Interviewer: The target is 4,5-9,10-diseco-3-hydroxy-5,9,17-trioxoandrosta-1(10),2-diene-4-oate hydrolase from Alphaproteobacteria, and the binder is a 66-residue minibinder.

Target sequence: MNDTARHETIRSFDGVELTIHRLGAGRPVLLLHGLFSDATMNWMKFGHAQALADAGFEAIMPDLRAHGQSGAPHDPAHYPPDVLMLDALAVVEALGLDQYDLVGFSLGARTAVRAVIGGLRPRRLVLAGMGLEGLAGWNDRAAFFIDAIDRFDSVKHGDPAFYSVAFMKSQKIDRKAARLLLQSVGDTAPKDLAALTMPTLVLCGDEDRDNGSPDALAEALPNASHATVPGTHMGSVTKPHLGRALVDYLKG

Starting design: MSRAFRKVERFARRYLPPDVADEFLDDLRDNFGEEDDSAQFMDFATIILHMTLTDNGLNPDPFFEL

Here is the predicted structure of the unmutated complex.
Amino acid sequence: MNDTARHETIRSFDGVELTIHRLGAGRPVLLLHGLFSDATMNWMKFGHAQALADAGFEAIMPDLRAHGQSGAPHDPAHYPPDVLMLDALAVVEALGLDQYDLVGFSLGARTAVRAVIGGLRPRRLVLAGMGLEGLAGWNDRAAFFIDAIDRFDSVKHGDPAFYSVAFMKSQKIDRKAARLLLQSVGDTAPKDLAALTMPTLVLCGDEDRDNGSPDALAEALPNASHATVPGTHMGSVTKPHLGRALVDYLKG
Amino acid sequence: MSRAFRKVERFARRYLPPDVADEFLDDLRDNFGEEDDSAQFMDFATIILHMTLTDNGLNPDPFFEL
Repeated sequence: MNDTARHETIRSFDGVELTIHRLGAGRPVLLLHGLFSDATMNWMKFGHAQALADAGFEAIMPDLRAHGQSGAPHDPAHYPPDVLMLDALAVVEALGLDQYDLVGFSLGARTAVRAVIGGLRPRRLVLAGMGLEGLAGWNDRAAFFIDAIDRFDSVKHGDPAFYSVAFMKSQKIDRKAARLLLQSVGDTAPKDLAALTMPTLVLCGDEDRDNGSPDALAEALPNASHATVPGTHMGSVTKPHLGRALVDYLKG
Repeated sequence: MSRAFRKVERFARRYLPPDVADEFLDDLRDNFGEEDDSAQFMDFATIILHMTLTDNGLNPDPFFEL
């Protein structure tokens, strides 16, 4: 019988419930999805979690705050600075993770970086769909998405925000919660990347520059390499190559 | 009609029930028109088509051959 995904909830540092999806058994891999996505869309639907499960890992996949089946409160008090980092710390503690790998895609890659700066020590780290400029200038990305939310009903084909709005509609994003979340995140100073001393892979689609240069990010990290997979920022998630690259790196 | 839309239409009509394919393509057409030939359109249409196939209990593996 093939593995069936299962889920549970934990309460984060402030009582907000986070849904954790799991697939497979073995060495834990914590996987953090991108903005406006969730564990199902980013990791499970296109077979990436199953590739890890087949390779002897347990894929552990939270829905981030304001996403998927996790809590999406409208009270600003639940969105302190760097709330996703605080959630990541709470998840690792609640699940008792000691020896694990950490993977983040896009916003999830930013979250992984912040969580390592904040004290997490995964065995290996994968930063997917991320570049140096995206980390150093995340405020500009957040401002773009906040503006897209604020203009949601008036965004037309041809607007730079058009496909972001289409994706938010398709994923039924709670826009009030997402807006508060976007206000809680900020830039990562390049000097703080020195904390990422574990072996790290920067992994991007060969047409993905949405968050700047992956090469520059790998060069800024003390112990990193860079690899590519086919696709754009969004398209790389829909192709099997992403999961294969994760397995290749994490088994090595 | 763009090459991308034609490709998505061909796949949808081949693998989805006729009524489901009609609704899927009408929604795409209403929101995006038929002229978008960008990678962004193709990526988005791929995601929505996979969701539609899965929701109807169909195997999405053939989709990777588009």

How does this design sit on the target?

Designer: Every structure here, and the effect of every mutation, is computed rather than measured. The binder leans mainly on helix 3. Its Gln40, Phe41 and Phe44 gather around target Tyr163, joined by Phe32 from helix 2 and by Asp36, a loop residue that hydrogen-bonds to target His157 and Tyr163. Binder Asp43 hydrogen-bonds to target Thr232, while Ile47 rests against target Met41, Phe167, Met234 and Thr238. Farther along, the binder's His50 and Met51 meet target Lys45, and its Phe64, in helix 4, lies against target Pro240.

Interviewer: What does Gln40Trp do in helix 3?

Designer: Predicted affinity is lower, so the starting design remains the incumbent, the best so far. Glutamine lies against target Tyr163, whereas the mutant cannot be placed on the target with confidence. A bulky ring may be a poor substitute for a slim polar side chain here.

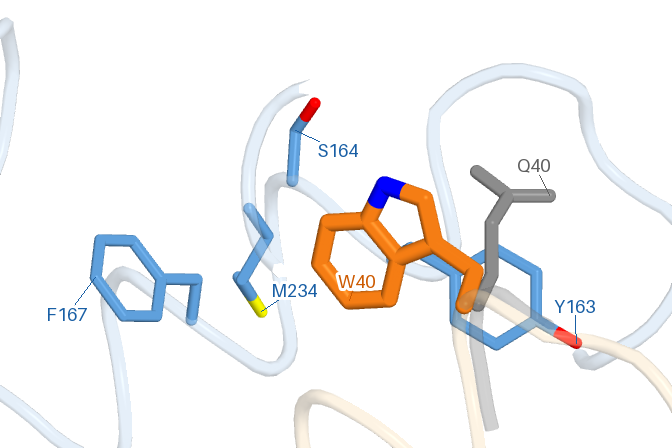
Gln40Trp, with the old side chain in gray, the new one in orange, and target Tyr163, Ser164, Phe167 and Met234 in blue. Only one of the repeated predictions is pictured each time, with dashes for its possible hydrogen bonds; the text counts only contacts that most of the models share.

Interviewer: And Asp43Ile, a turn along the same helix?

Designer: It is predicted to be severely damaging and is dropped. The aspartate hydrogen-bonds to target Thr232 and fits against Met234 and Gly235, and with isoleucine no reliable binding arrangement emerges. A hydrocarbon side chain cannot accept that bond, which probably contributes.

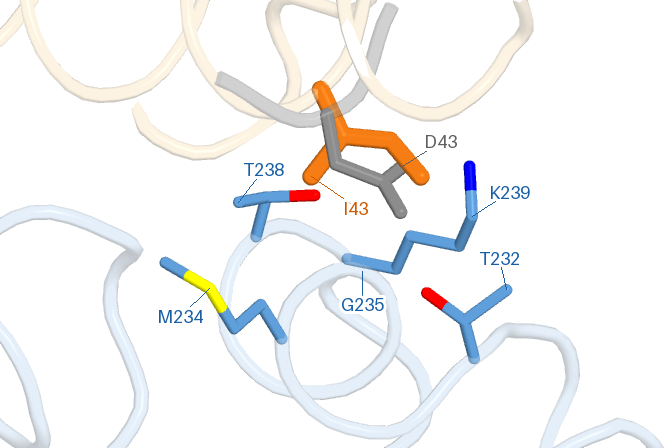
Asp43Ile beside target Thr232, Met234, Gly235, Thr238 and Lys239.

Interviewer: How does Phe32Trp, in helix 2, fare?

Designer: The modelled interface deteriorates sharply, so phenylalanine stays. Its ring nestles among target Phe162, Tyr163 and Ala166, while the mutant's placement is uncertain. Tryptophan is aromatic too, so I suspect its larger size or different shape is the trouble.

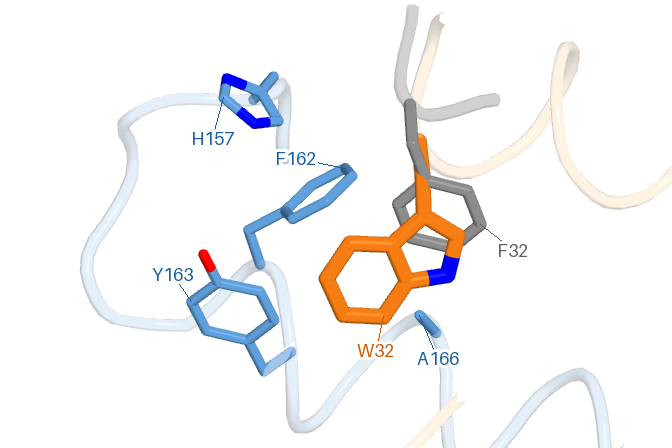
Phe32Trp with target His157, Phe162, Tyr163 and Ala166.

Interviewer: What about Gln40Val?

Designer: It is predicted to impair binding, and the incumbent stands. As with tryptophan, there is no trustworthy pose in which to look for the contact with target Tyr163. Valine is small, so bulk alone cannot explain both results. The shared loss of glutamine's polar tip might.

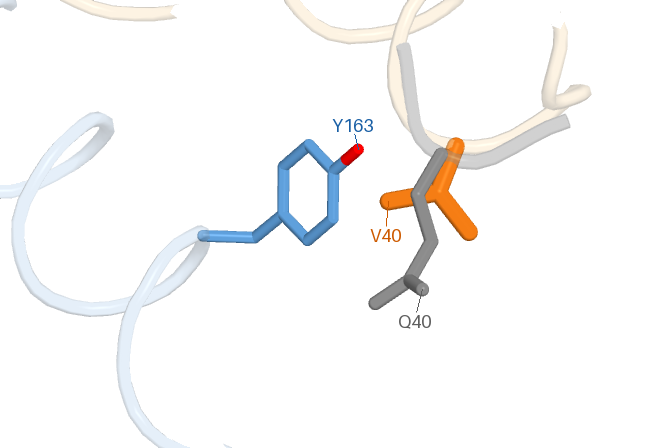
Gln40Val next to target Tyr163.

Interviewer: What happens with Phe44Met, in helix 3?

Designer: Predicted affinity is much higher, and this mutant becomes the incumbent. Phenylalanine lies against target Tyr163, Ala166 and Ser170, while methionine keeps Ala166 and reaches Phe167 and Met234. A flexible nonpolar chain may follow this hydrophobic surface better than a rigid ring. Nearby, binder Ser38 gains a hydrogen bond to target Tyr163, and binder Phe41 loses contact with that tyrosine.

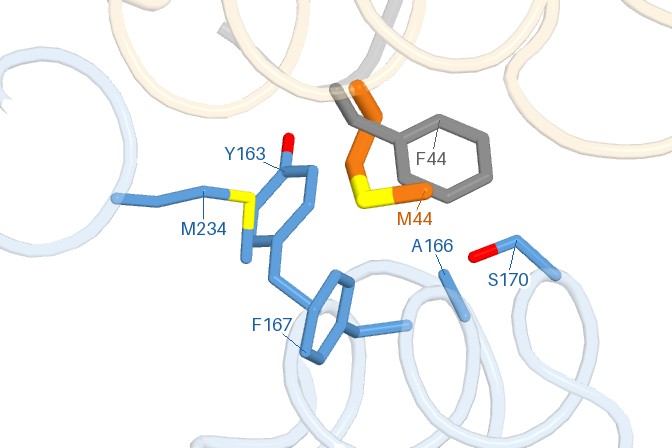
Phe44Met among target Tyr163, Ala166, Phe167, Ser170 and Met234.

Interviewer: With Met44 in place, what does Asp43Tyr do?

Designer: It is predicted to impair binding greatly, so Asp43 is kept. In the incumbent, the aspartate hydrogen-bonds to both target Thr232 and the backbone of Gly235. The mutant has no dependable pose. Tyrosine can form hydrogen bonds, but its hydroxyl sits at the end of a large ring and presumably cannot stand in for a compact carboxylate.

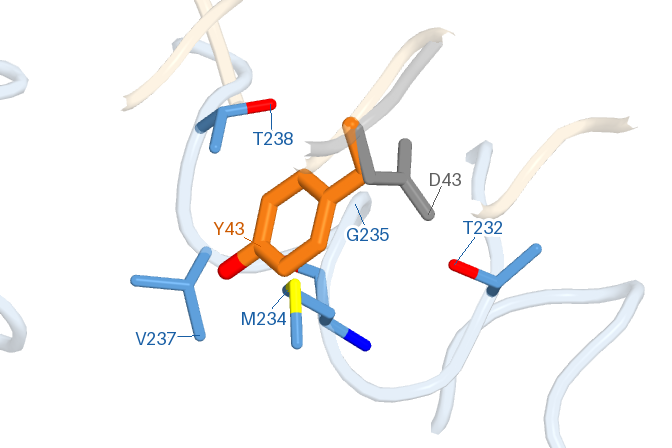
Asp43Tyr laid onto the earlier design's pose, with target Thr232, Met234, Gly235, Val237 and Thr238.

Interviewer: And Asn31Glu, in helix 2?

Designer: The modelled interface improves, and Glu31 joins Met44 in the incumbent. Asparagine only grazes target Phe162, whereas the longer, negatively charged glutamate forms a salt bridge with target Lys169. That pairing plausibly explains the gain. Helix 4's contacts shift too, with binder Phe63 meeting target Pro240 and binder Phe64 leaving target Phe46.

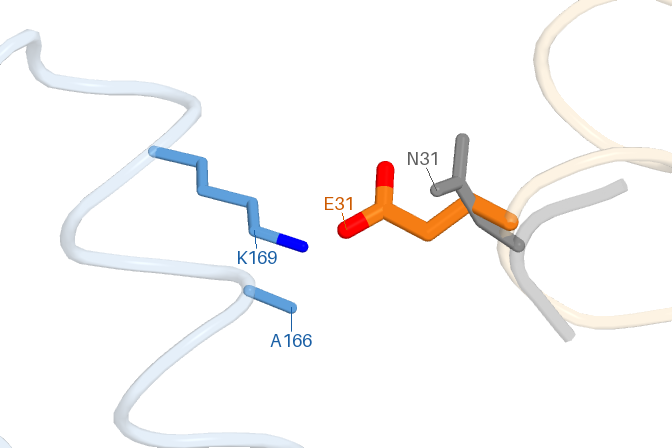
Asn31Glu with target Ala166 and Lys169.

Interviewer: How does Met51Ile, in helix 3, compare?

Designer: It is predicted to be tolerated, with no clear gain, and is not adopted. Methionine touches target Met41 and Ser170, while isoleucine keeps only Met41. Binder Ser38 also loses its hydrogen bond to target Tyr163, which suggests that neither lost contact matters much.

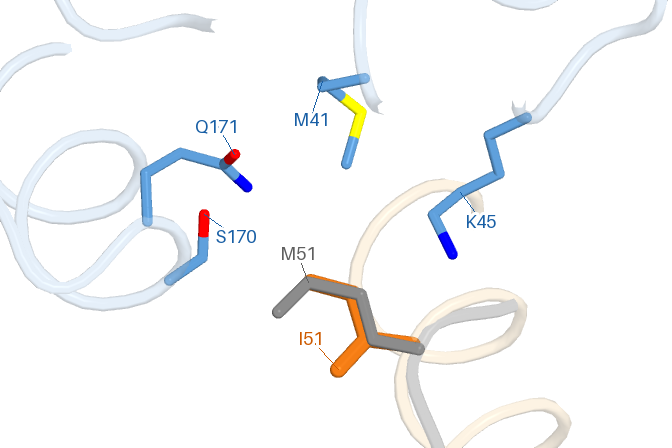
Met51Ile near target Met41, Lys45, Ser170 and Gln171.

Interviewer: What comes of Phe63Val, in helix 4?

Designer: This mutation is predicted to be advantageous and is carried forward with Glu31 and Met44. Phenylalanine rests on target Pro240, but valine sits against target Phe46. Binder Phe64 now contacts both of those residues, and binder His50 gains a hydrogen bond to the backbone of target Lys45, although binder Ser38 loses its bond to target Tyr163. The smaller side chain may let its neighbours settle more closely.

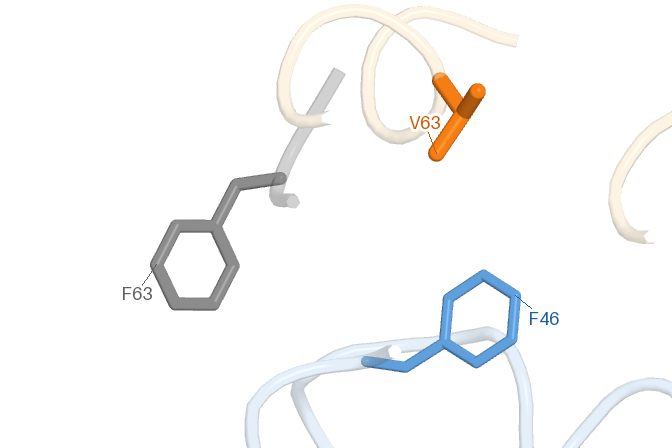
Phe63Val beside target Phe46, with the old binder laid onto the new pose.

Interviewer: What about Met51Gln?

Designer: Predicted affinity is about the same, so methionine stays. In this incumbent it only brushes target Lys45, Ser170 and Gln171, while glutamine hydrogen-bonds to Lys45. A new bond need not help, perhaps because both partners give up interactions with water to form it.

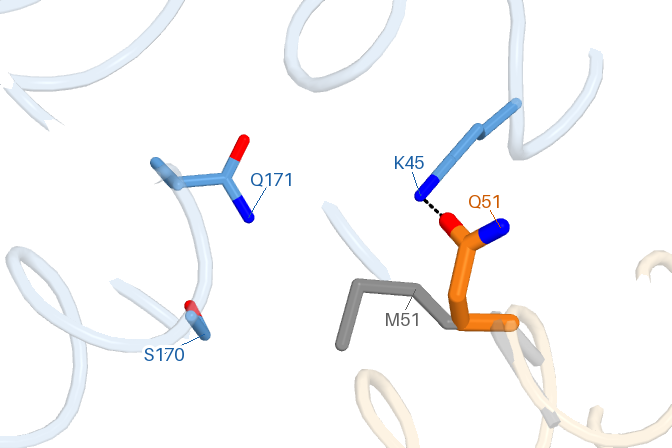
Met51Gln with target Lys45, Ser170 and Gln171.

Interviewer: And Ala39Val, early in helix 3?

Designer: The modelled interface holds level, and the incumbent is unchanged. Alanine scarcely reaches target Glu207 and Thr232, whereas valine makes fuller contact with Thr232. At target Tyr163, binder Ser38 regains its hydrogen bond and binder Met44 loses contact. These small changes may offset one another.

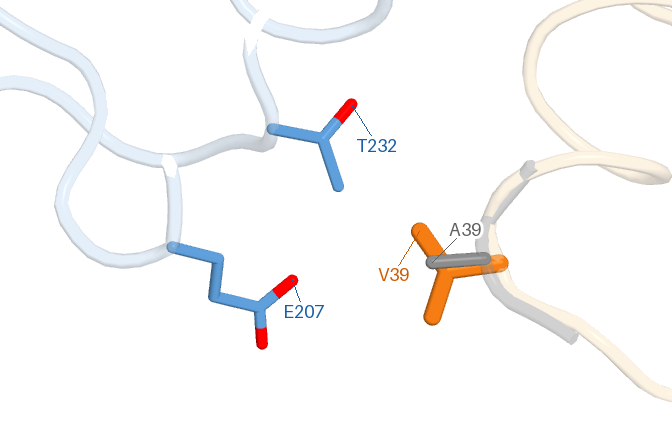
Ala39Val near target Glu207 and Thr232.

Interviewer: What does Thr46Trp do in that helix?

Designer: Predicted affinity is far lower, and the mutation is discarded. Binder Thr46 lies against target Phe46, but tryptophan finds no consistent partner on the target. Binder Phe64 also loses target Pro240, though binder Phe41 regains target Tyr163. The large ring may fail to fit and so disturb the seating of helix 4.

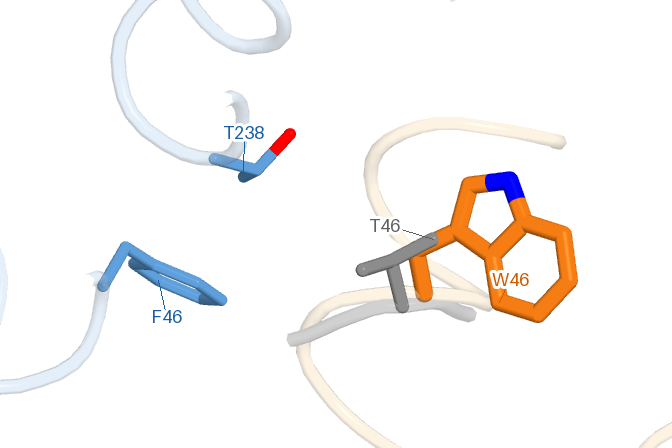
Binder Thr46Trp with target Phe46 and Thr238.

Interviewer: How does Asp43Met fare?

Designer: The modelled interface deteriorates badly, so aspartate remains. Methionine still touches target Met234 but makes neither hydrogen bond, to Thr232 or to the Gly235 backbone. The binder's Met44 and Ile47 both lose target Met234, and Ile47 also gives up target Thr238 while gaining Phe46. Taken with isoleucine and tyrosine, this suggests that the aspartate's bonds position helix 3 for the packing around it.

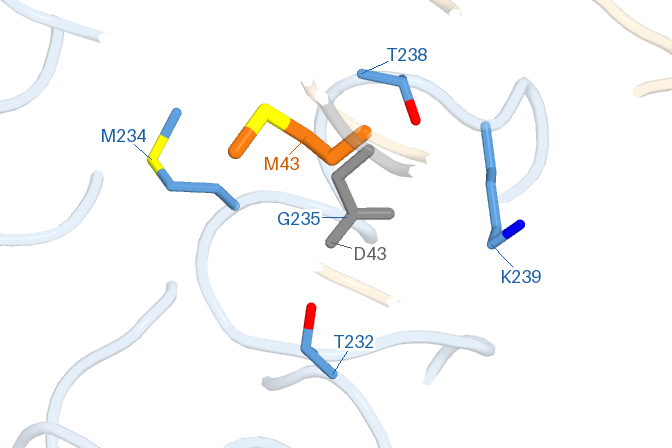
Asp43Met among target Thr232, Met234, Gly235, Thr238 and Lys239.

Interviewer: What is the effect of Phe64Arg, in helix 4?

Designer: Predicted binding hardly changes, and the incumbent stays. Phenylalanine lies against target Phe46 and Pro240, while arginine only skims Phe46 and Gly47. Elsewhere, binder Ser38 bonds to target Tyr163 and binder Met51 meets target Ser170. Either those gains compensate, or the ring contributes less than its contacts suggest.

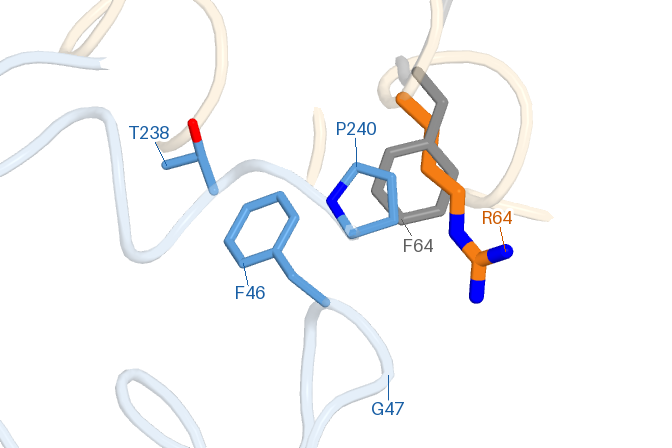
Phe64Arg with target Phe46, Gly47, Thr238 and Pro240.

Interviewer: And Gln40Asn?

Designer: It is predicted to be neutral and is not kept. The shorter amide still rests on target Tyr163, which gains a hydrogen bond from binder Ser38 and loses contact with binder Met44. Binder Asp43 adds a salt bridge to target Lys239, with no net benefit. Keeping a polar side chain against the tyrosine may be enough.

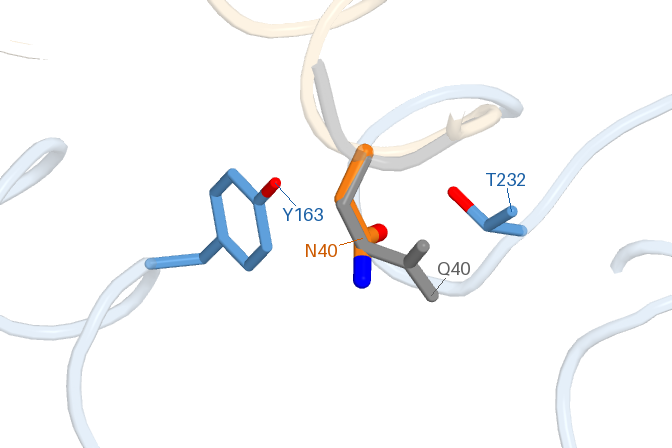
Gln40Asn beside target Tyr163 and Thr232.

Interviewer: What happens with Phe64His?

Designer: Predicted affinity is essentially unchanged, so phenylalanine is retained. Histidine makes only glancing contact with target Phe46, Thr238 and Pro240, and nothing is gained elsewhere. That supports the reading that close packing by binder residue 64 is dispensable.

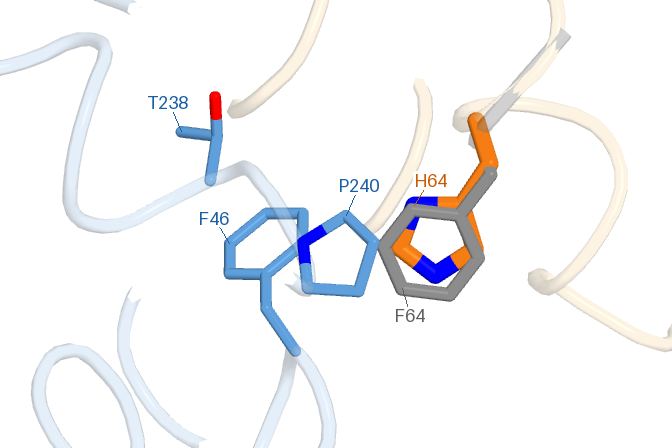
Phe64His near target Phe46, Thr238 and Pro240.

Interviewer: How about Thr46Ile?

Designer: The modelled interface neither improves nor deteriorates appreciably, and threonine stays. Isoleucine keeps the contact with target Phe46 and adds Thr238. Both side chains are compact and branch near the backbone, unlike tryptophan, so size and shape seem to matter more here than the hydroxyl.

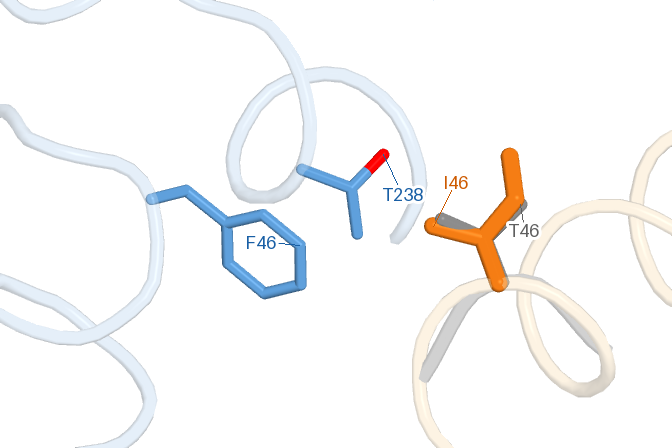
Binder Thr46Ile with target Phe46 and Thr238.

Interviewer: What does Gln40Glu do?

Designer: It is predicted to be tolerated but does not displace the incumbent. Glutamate lies against target Tyr163 as glutamine does, and again binder Ser38 bonds to that tyrosine while binder Met44 loses it. Position 40 appears to suit polar side chains, whether neutral or acidic. The comparison is imperfect, since the tryptophan and valine mutants are built on the starting design.

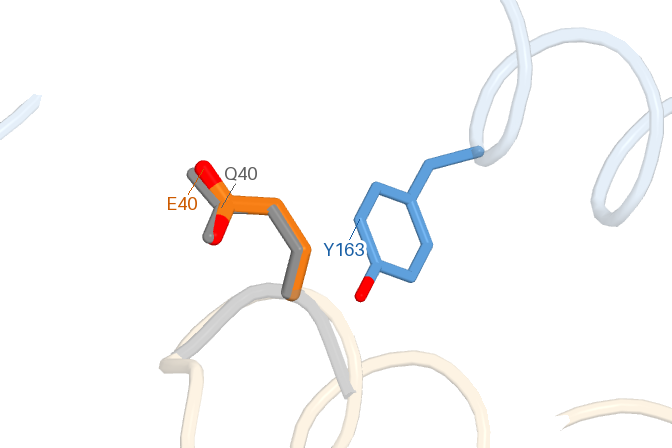
Gln40Glu next to target Tyr163.

Interviewer: Which design comes out best overall?

Designer: The one carrying Asn31Glu + Phe44Met + Phe63Val. Its predicted affinity is far higher than the starting design's, and its interface is modelled with confidence.

Final design: MSRAFRKVERFARRYLPPDVADEFLDDLRDEFGEEDDSAQFMDMATIILHMTLTDNGLNPDPVFEL

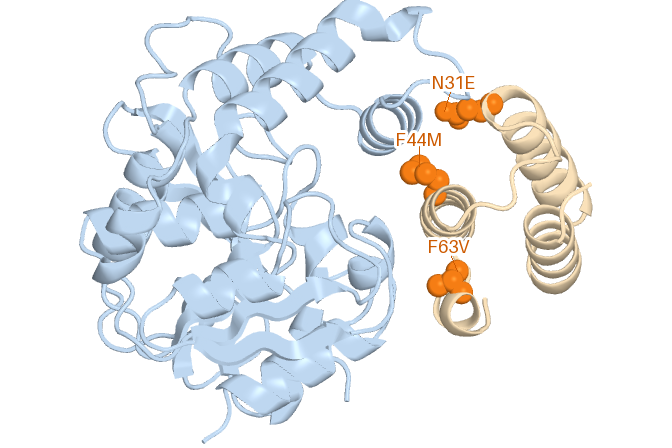
The whole final complex, with the target in pale blue, the binder in pale orange, and the side chains from Asn31Glu + Phe44Met + Phe63Val as orange spheres.

Interviewer: What does this target want from a binder?

Designer: The predictions favor a short polar anchor surrounded by well-fitted nonpolar side chains. The anchor is binder Asp43, bonded to target Thr232 and the Gly235 backbone. Beside it, a flexible methionine at 44 and isoleucine at 47 cover the hydrophobic patch around target Phe167 and Met234. Target Tyr163 is flanked by the binder's Phe32 ring, its hydrogen-bonding Asp36 and a polar residue at 40.

Around target Phe46, the predictions favor compact branched residues on the binder, threonine or isoleucine at 46 and valine at 63, with His50 bonding to the target's Lys45 backbone. Glutamate is favored at binder position 31, although its salt bridge to target Lys169 is not among the final model's main contacts. Binder positions 39, 51 and 64 accept the substitutions tried with little predicted effect.

The changes to avoid are replacing Asp43 with a nonpolar or aromatic residue, putting tryptophan at 32, 40 or 46, and putting valine at 40.